The site on this HxlR-family transcriptional regulator from Eubacteriales poses a mixed chemical problem. Arginines and lysines lie among tyrosine rings, prolines and small polar groups, spread over helices, strands and loops. A binder has to cover the nonpolar surfaces without stranding the charges beside them away from water.

The target sequence is: MHPNEHCNCRYADVGCDRMEQVMDQISGKWKMRILFMVGAHGTLRYGELRKLLDGVTHKMLSNQLKELAADGLVQRIDYNEVPPRVEYRLTENGEALMPIFDDIQKYIRRQSCGDCCKQETRHTCCE

The starting design, a three-helix minibinder of 65 residues, is: SDEALDDLFDEFMATVDFKDESLTEDTLIEKAAEYFKKNFKSLGGGNEEEDMKKFIRMFKKVLKQ

Structure prediction before any mutation:
Amino acid sequence: MHPNEHCNCRYADVGCDRMEQVMDQISGKWKMRILFMVGAHGTLRYGELRKLLDGVTHKMLSNQLKELAADGLVQRIDYNEVPPRVEYRLTENGEALMPIFDDIQKYIRRQSCGDCCKQETRHTCCE
Amino acid sequence: SDEALDDLFDEFMATVDFKDESLTEDTLIEKAAEYFKKNFKSLGGGNEEEDMKKFIRMFKKVLKQ
């Protein structure tokens, strides 16, 4: 078995490529915001989500939702009704990201140590 | 009403794949017209021809973004 030469032992069982894939799946301005909004509300329709995401265009929201669904983080539920009803919810994998986002929040709070925050520069640990 | 038309338009937007290279602008406009016709009665009446023209104009604006 050959370990991944660009990762230390900490990443050996999953590899850097898979870590990068996950980061790419949630990168950009809108994907994390969509995940938070859908998770907070349980389910949301496209129009409801658009109203919650100030400034998002139709193309961007539609494409972001399609990408999140293709990555298995969001489920699109079409009820096949007249009038139409389509809803979005988090999948099990999308739900599993919520504790990871909580840990990112803890990391951000760690960087906001008292002395670092007093200096308020973009090159400090509070950045 | 305009609110009901906007709601139908939002539901249509949830169905569109803007990155599907096999779909032309003409095909996408045909899909918009078909979607409107299928669901127009859910708007509670009104002028179908005028509402269809507005629906298609709204979609053409999105396609130009």

All structures and binding changes here are computed, and none has been checked by experiment. Each round edits the running best binder, initially the starting design, and is judged against it.

## Round 1: L8->A + M13->Y

With L8->A + M13->Y, both in helix 1, the design is predicted to bind far worse. Alanine gives up the leucine's contact with target P84. The tyrosine still lies against target Y46 and H58, but its backbone hydrogen bond to S62 is gone. The binder shifts and its following loop loses several contacts, despite a new salt bridge from binder D6 to target R50. The ring may be too bulky, though either edit could be responsible.

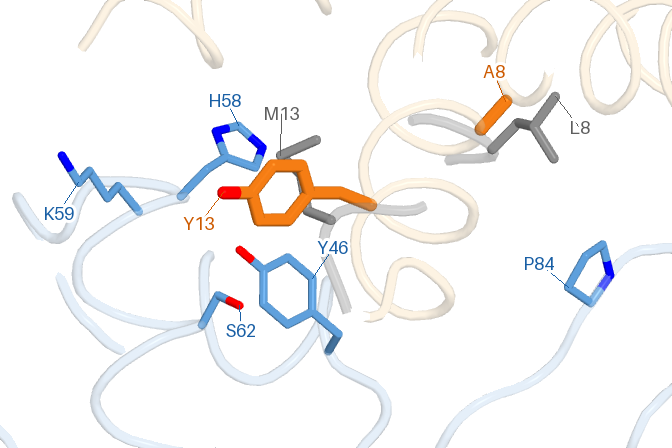
M13->Y and L8->A near target Y46, H58, S62 and P84, with old side chains gray, new ones orange and target residues blue. These views use one predicted model apiece and draw its polar contacts as dashes; the description keeps to bonds found in a majority of the models.

## Round 2: E11->Y + Q65->T

The predicted effect of E11->Y + Q65->T is negative. In helix 1, tyrosine spreads over target P84, R85 and V86, but replaces the salt bridge to R45 with a hydrogen bond. At the binder's C-terminus, threonine loses the backbone hydrogen bond to target K59. The added packing apparently fails to repay these polar losses.

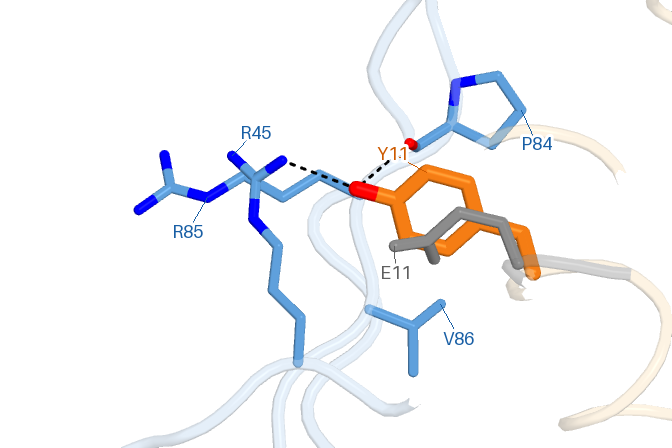
E11->Y beside target R45, P84, R85 and V86.

## Round 3: E11->D + V62->D

E11->D + V62->D is predicted to bind worse. Aspartate 11 keeps the salt bridge to target R45 but, one carbon shorter, no longer bonds to the backbone of V86. In helix 3, aspartate 62 still meets target H58, putting a charge where a nonpolar group was. Lost reach and the cost of desolvating that charge are both plausible causes.

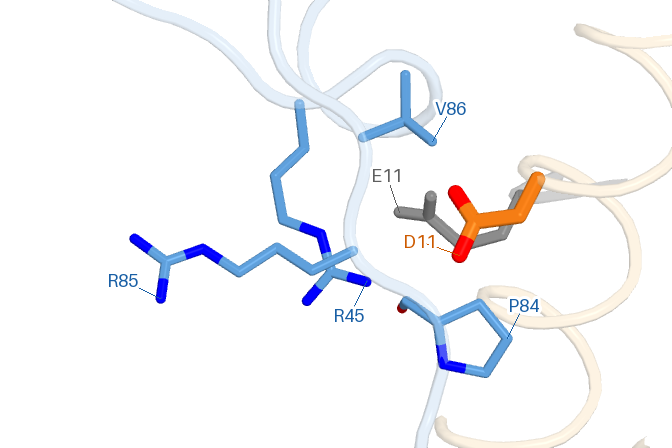
E11->D with target R45, P84, R85 and V86.

## Round 4: A14->L

For A14->L alone, the predicted effect is strongly negative. The helix 1 alanine rests against target Y46, whereas the leucine variant cannot be placed reliably on the target. The likely reading is that the helix approaches too closely here to accommodate a large side chain.

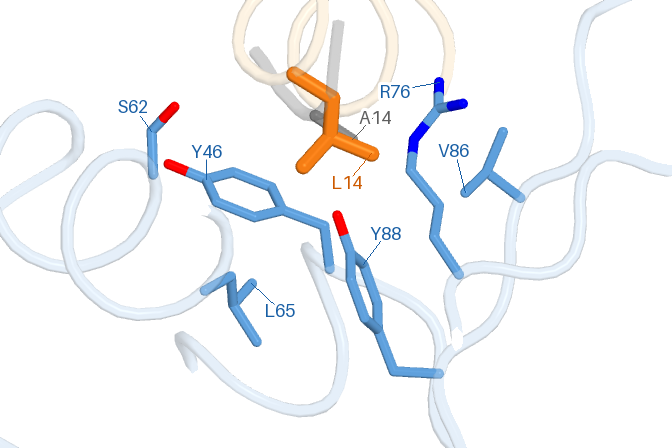
A14->L among target Y46, S62, L65, R76, V86 and Y88.

## Round 5: E11->D + V16->L

Combining E11->D + V16->L gives a negative predicted effect. Aspartate again pairs with target R45, this time losing both the P84 contact and the V86 hydrogen bond. Binder loop residue 16 bonds to target S62 through its backbone, which leucine preserves. Suspicion therefore falls on the shorter acid, although it is not tested alone.

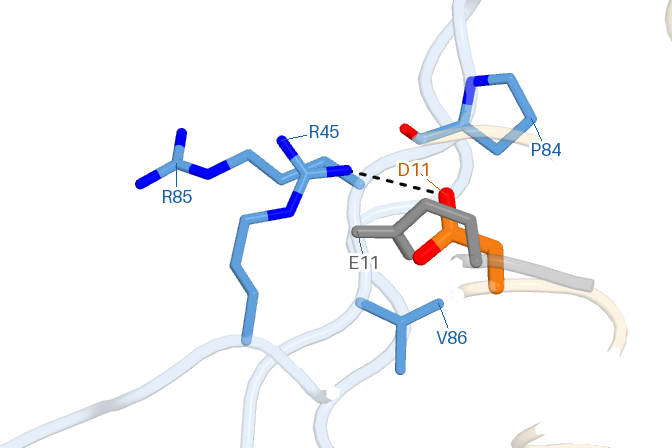
E11->D against target R45 and the P84 to V86 stretch.

## Round 6: F18->L

With F18->L, in the loop after helix 1, the design is predicted to bind better. Phenylalanine touches target K59 and S62, while leucine keeps only K59, and binder V16 loses its bond to S62. In exchange, binder A14 gains contact with target V86 and a backbone hydrogen bond to Y88, and binder Q65 bonds to the backbone of target K59. The smaller side chain may let its neighbours settle more closely. This becomes the running best.

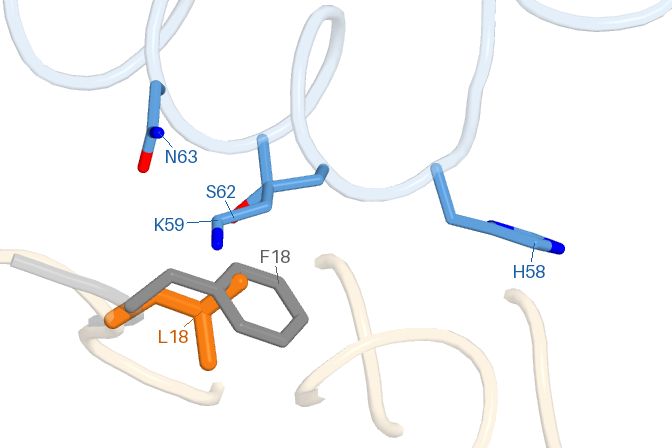
F18->L near target H58, K59, S62 and N63.

## Round 7: F9->M + L63->I

The variant carrying F9->M + L63->I is predicted to bind worse. Methionine keeps the ring's contact with target H58, and residue 63, which only grazes target K59 in the running best, makes a backbone hydrogen bond to it. However, binder L8 and E11 both leave target P84, and the salt bridge to R45 breaks. The phenylalanine may help position helix 1, but the two edits cannot be separated.

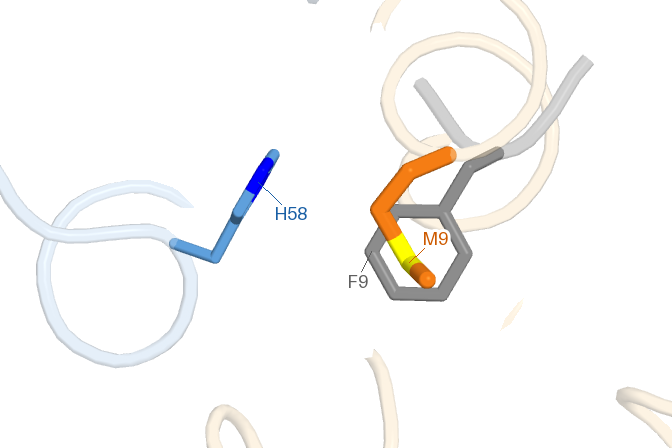
F9->M next to target H58.

## Round 8: K54->E

K54->E has an essentially neutral predicted effect. Neither side chain at this helix 3 position makes lasting contact with the target, which probably explains why reversing the charge matters so little. The edit is not kept.

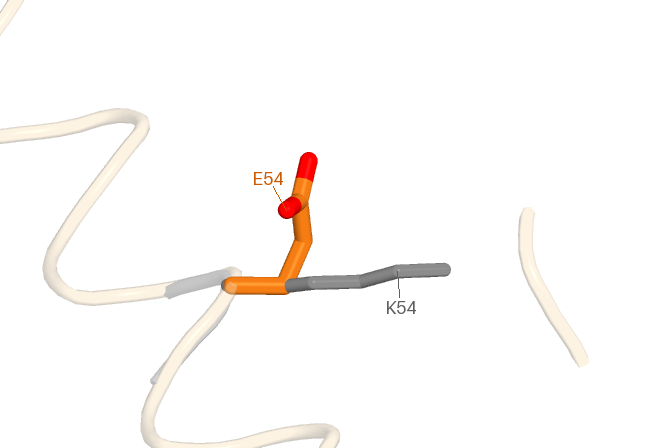
K54->E, with no target residue near enough to be drawn.

## Round 9: K19->Q + K31->E

The predicted effect of K19->Q + K31->E is positive. In the binder's loop, glutamine still lies against target N63 and E67, exchanging the salt bridge with E67 for a hydrogen bond. Helix 2 residue 31 has no stable target contact before or after. The contacts do not explain the gain, though removing positive charge may suit such a basic site. Both edits join F18->L in the running best.

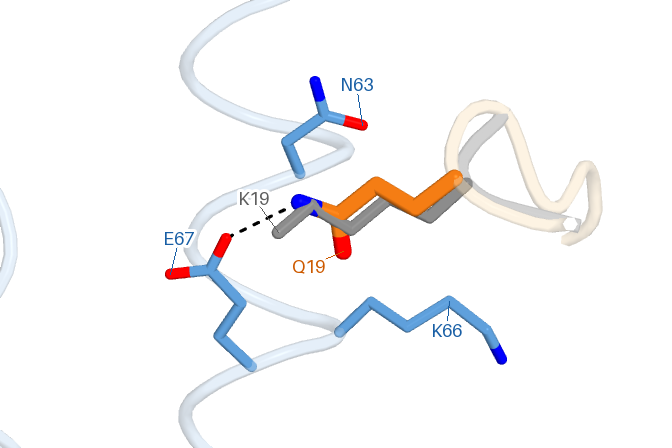
K19->Q beside target N63, K66 and E67.

## Round 10: E11->D + Q19->Y

E11->D + Q19->Y is predicted to bind much worse. Aspartate retains only the salt bridge to target R45, while tyrosine leaves target E67 for K59, staying against N63. Binder M13 and A14 lose their backbone bonds to target S62 and Y88, and binder L8 loses target P84. A new salt bridge from binder D7 to target K51 apparently cannot offset this loosening.

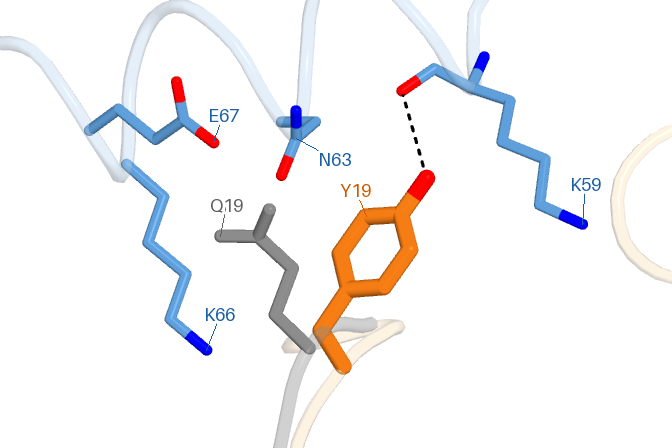
Q19->Y among target K59, N63, K66 and E67.

## Round 11: D10->E + V62->R

For D10->E + V62->R, the predicted effect is strongly negative. In the running best, D10 in helix 1 sits against target Y46 and G47 and pairs with R50, while V62 touches target H58 and K59. The variant has no dependable binding geometry to inspect. Glutamate could be too long, or arginine could be repelled by target K59.

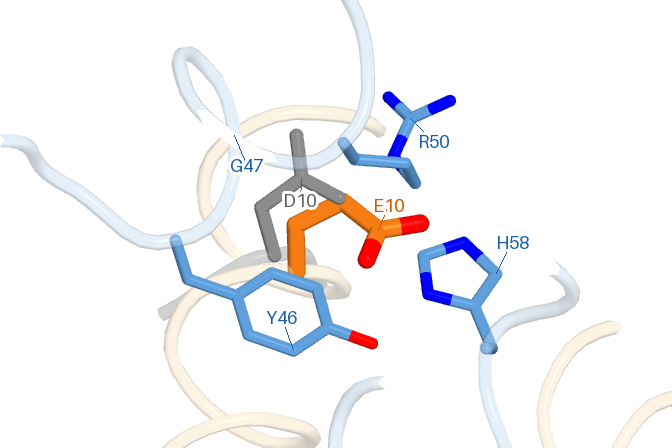
D10->E laid onto the earlier design's pose, near target Y46, G47, R50 and H58.

## Round 12: D10->L + Y35->F

With D10->L + Y35->F, the design is predicted to bind far worse. Leucine still covers target Y46 and G47 but cannot form the salt bridge to R50. In helix 2, phenylalanine preserves the tyrosine's contact with target P84. The missing charge pair is thus the likelier cause.

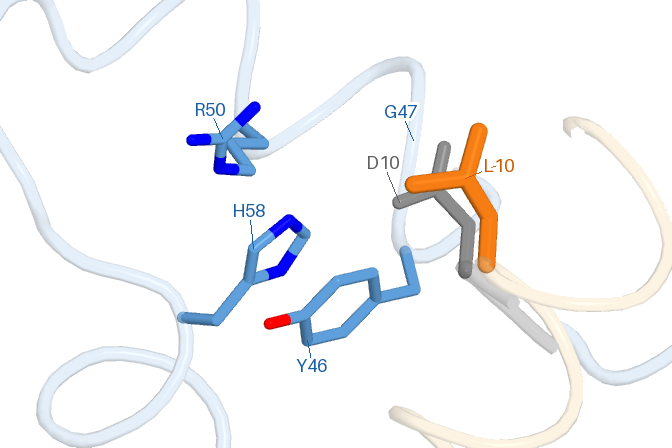
D10->L facing target Y46, G47, R50 and H58.

## Round 13: A14->N + Y35->F

A14->N + Y35->F has a large negative predicted effect. Binder A14 by now nestles among target Y46, V86 and Y88, with its backbone bonded to R76 and Y88, while binder Y35 rests on target P84. No trustworthy complex emerges for the variant. Given the leucine result, crowding at position 14 seems more likely than loss of the tyrosine hydroxyl.

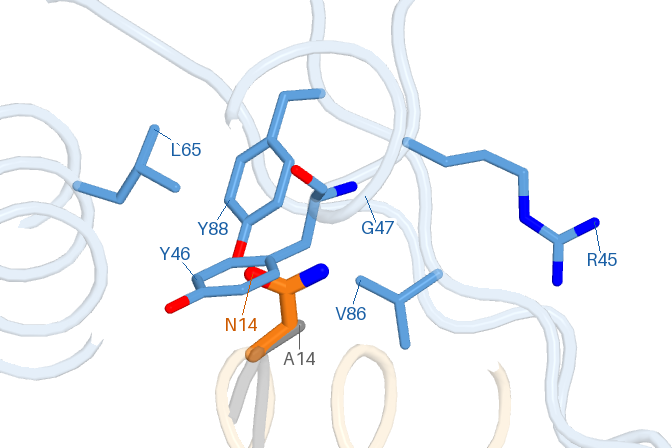
A14->N superimposed on the earlier design's pose, with target Y46, V86 and Y88.

## Round 14: M13->F + A14->D

The pair M13->F + A14->D is predicted to bind far worse. The original residues together cover target Y46 and bond through their backbones to S62, R76 and Y88, but the variant finds no convincing placement. A rigid ring replaces flexible methionine and a charge enters a tight, largely nonpolar spot, and either could unseat the helix.

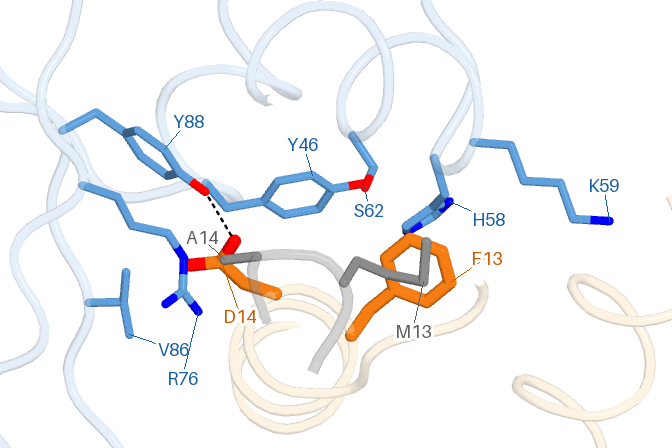
A14->D and M13->F near target Y46, H58, S62, R76, V86 and Y88.

## Round 15: F9->Q + D10->N

The predicted effect of F9->Q + D10->N is negative. Glutamine only brushes target H58, where phenylalanine makes steady contact. Asparagine stays against target Y46 and G47 but loses the R50 salt bridge, suggesting again that charge matters here, although the lost ring may contribute. New hydrogen bonds from binder V16, L63 and Q65 do not rescue the design.

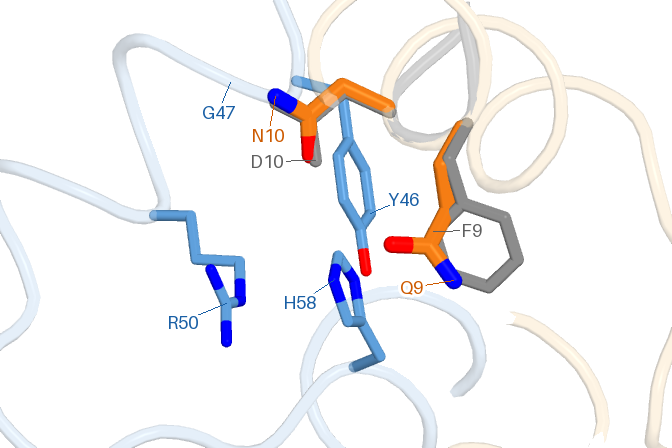
D10->N and F9->Q with target Y46, G47, R50 and H58.

## Round 16: E21->K + S42->A

E21->K + S42->A is predicted to bind about the same. Binder loop residue 21 has no persistent target contact either way, and alanine in helix 2 touches target P83 as serine does, so the hydroxyl seems dispensable. Binder Q19 loses its packing against target E67. Neither edit is kept.

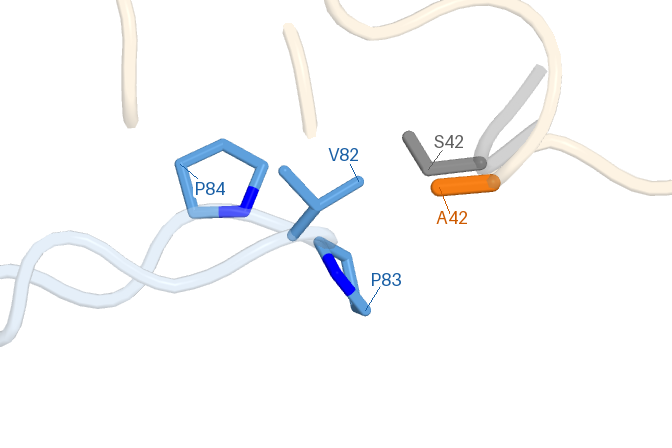
S42->A beside target V82, P83 and P84.

## What this target wants

The best design overall carries F18->L + K19->Q + K31->E. It is predicted to bind far better than the start, with a confidently modelled interface.

Its sequence is: SDEALDDLFDEFMATVDLQDESLTEDTLIEEAAEYFKKNFKSLGGGNEEEDMKKFIRMFKKVLKQ

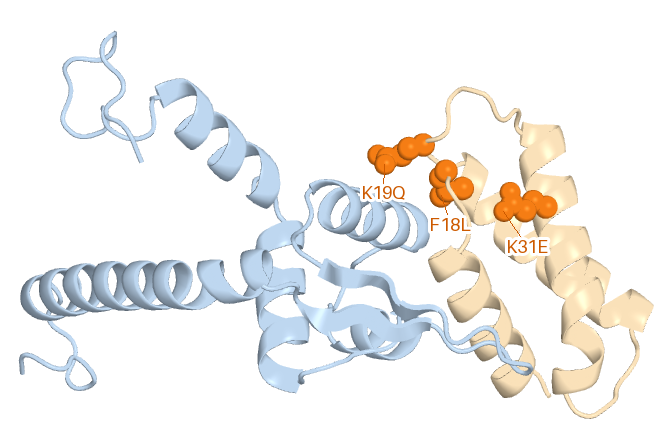
The whole final complex, with the target pale blue, the binder pale orange and the side chains changed from the start as orange spheres.

The predictions favor an interface carried by binder helix 1, with two acids of particular lengths. Aspartate at 10 pairs with target R50, and glutamate at 11 reaches both target R45 and the V86 backbone. They also favor phenylalanine at 9 against target H58, methionine at 13 against target Y46 and H58, and a small alanine at 14, whose backbone bonds to target R76 and Y88. Of these positions, only 14 is tested by a single edit.

Around that core, binder L8, Y35 and N39 cover target P84, and binder V62 and Q65 hold target K59. In the binder's loop, the predictions prefer leucine to phenylalanine at 18, and favor glutamine at 19 together with glutamate at 31 in helix 2. They argue against enlarging residue 14 and, on the evidence of paired edits, against a ring at 13, a neutral residue at 10, a shorter acid at 11 or a charge at 62.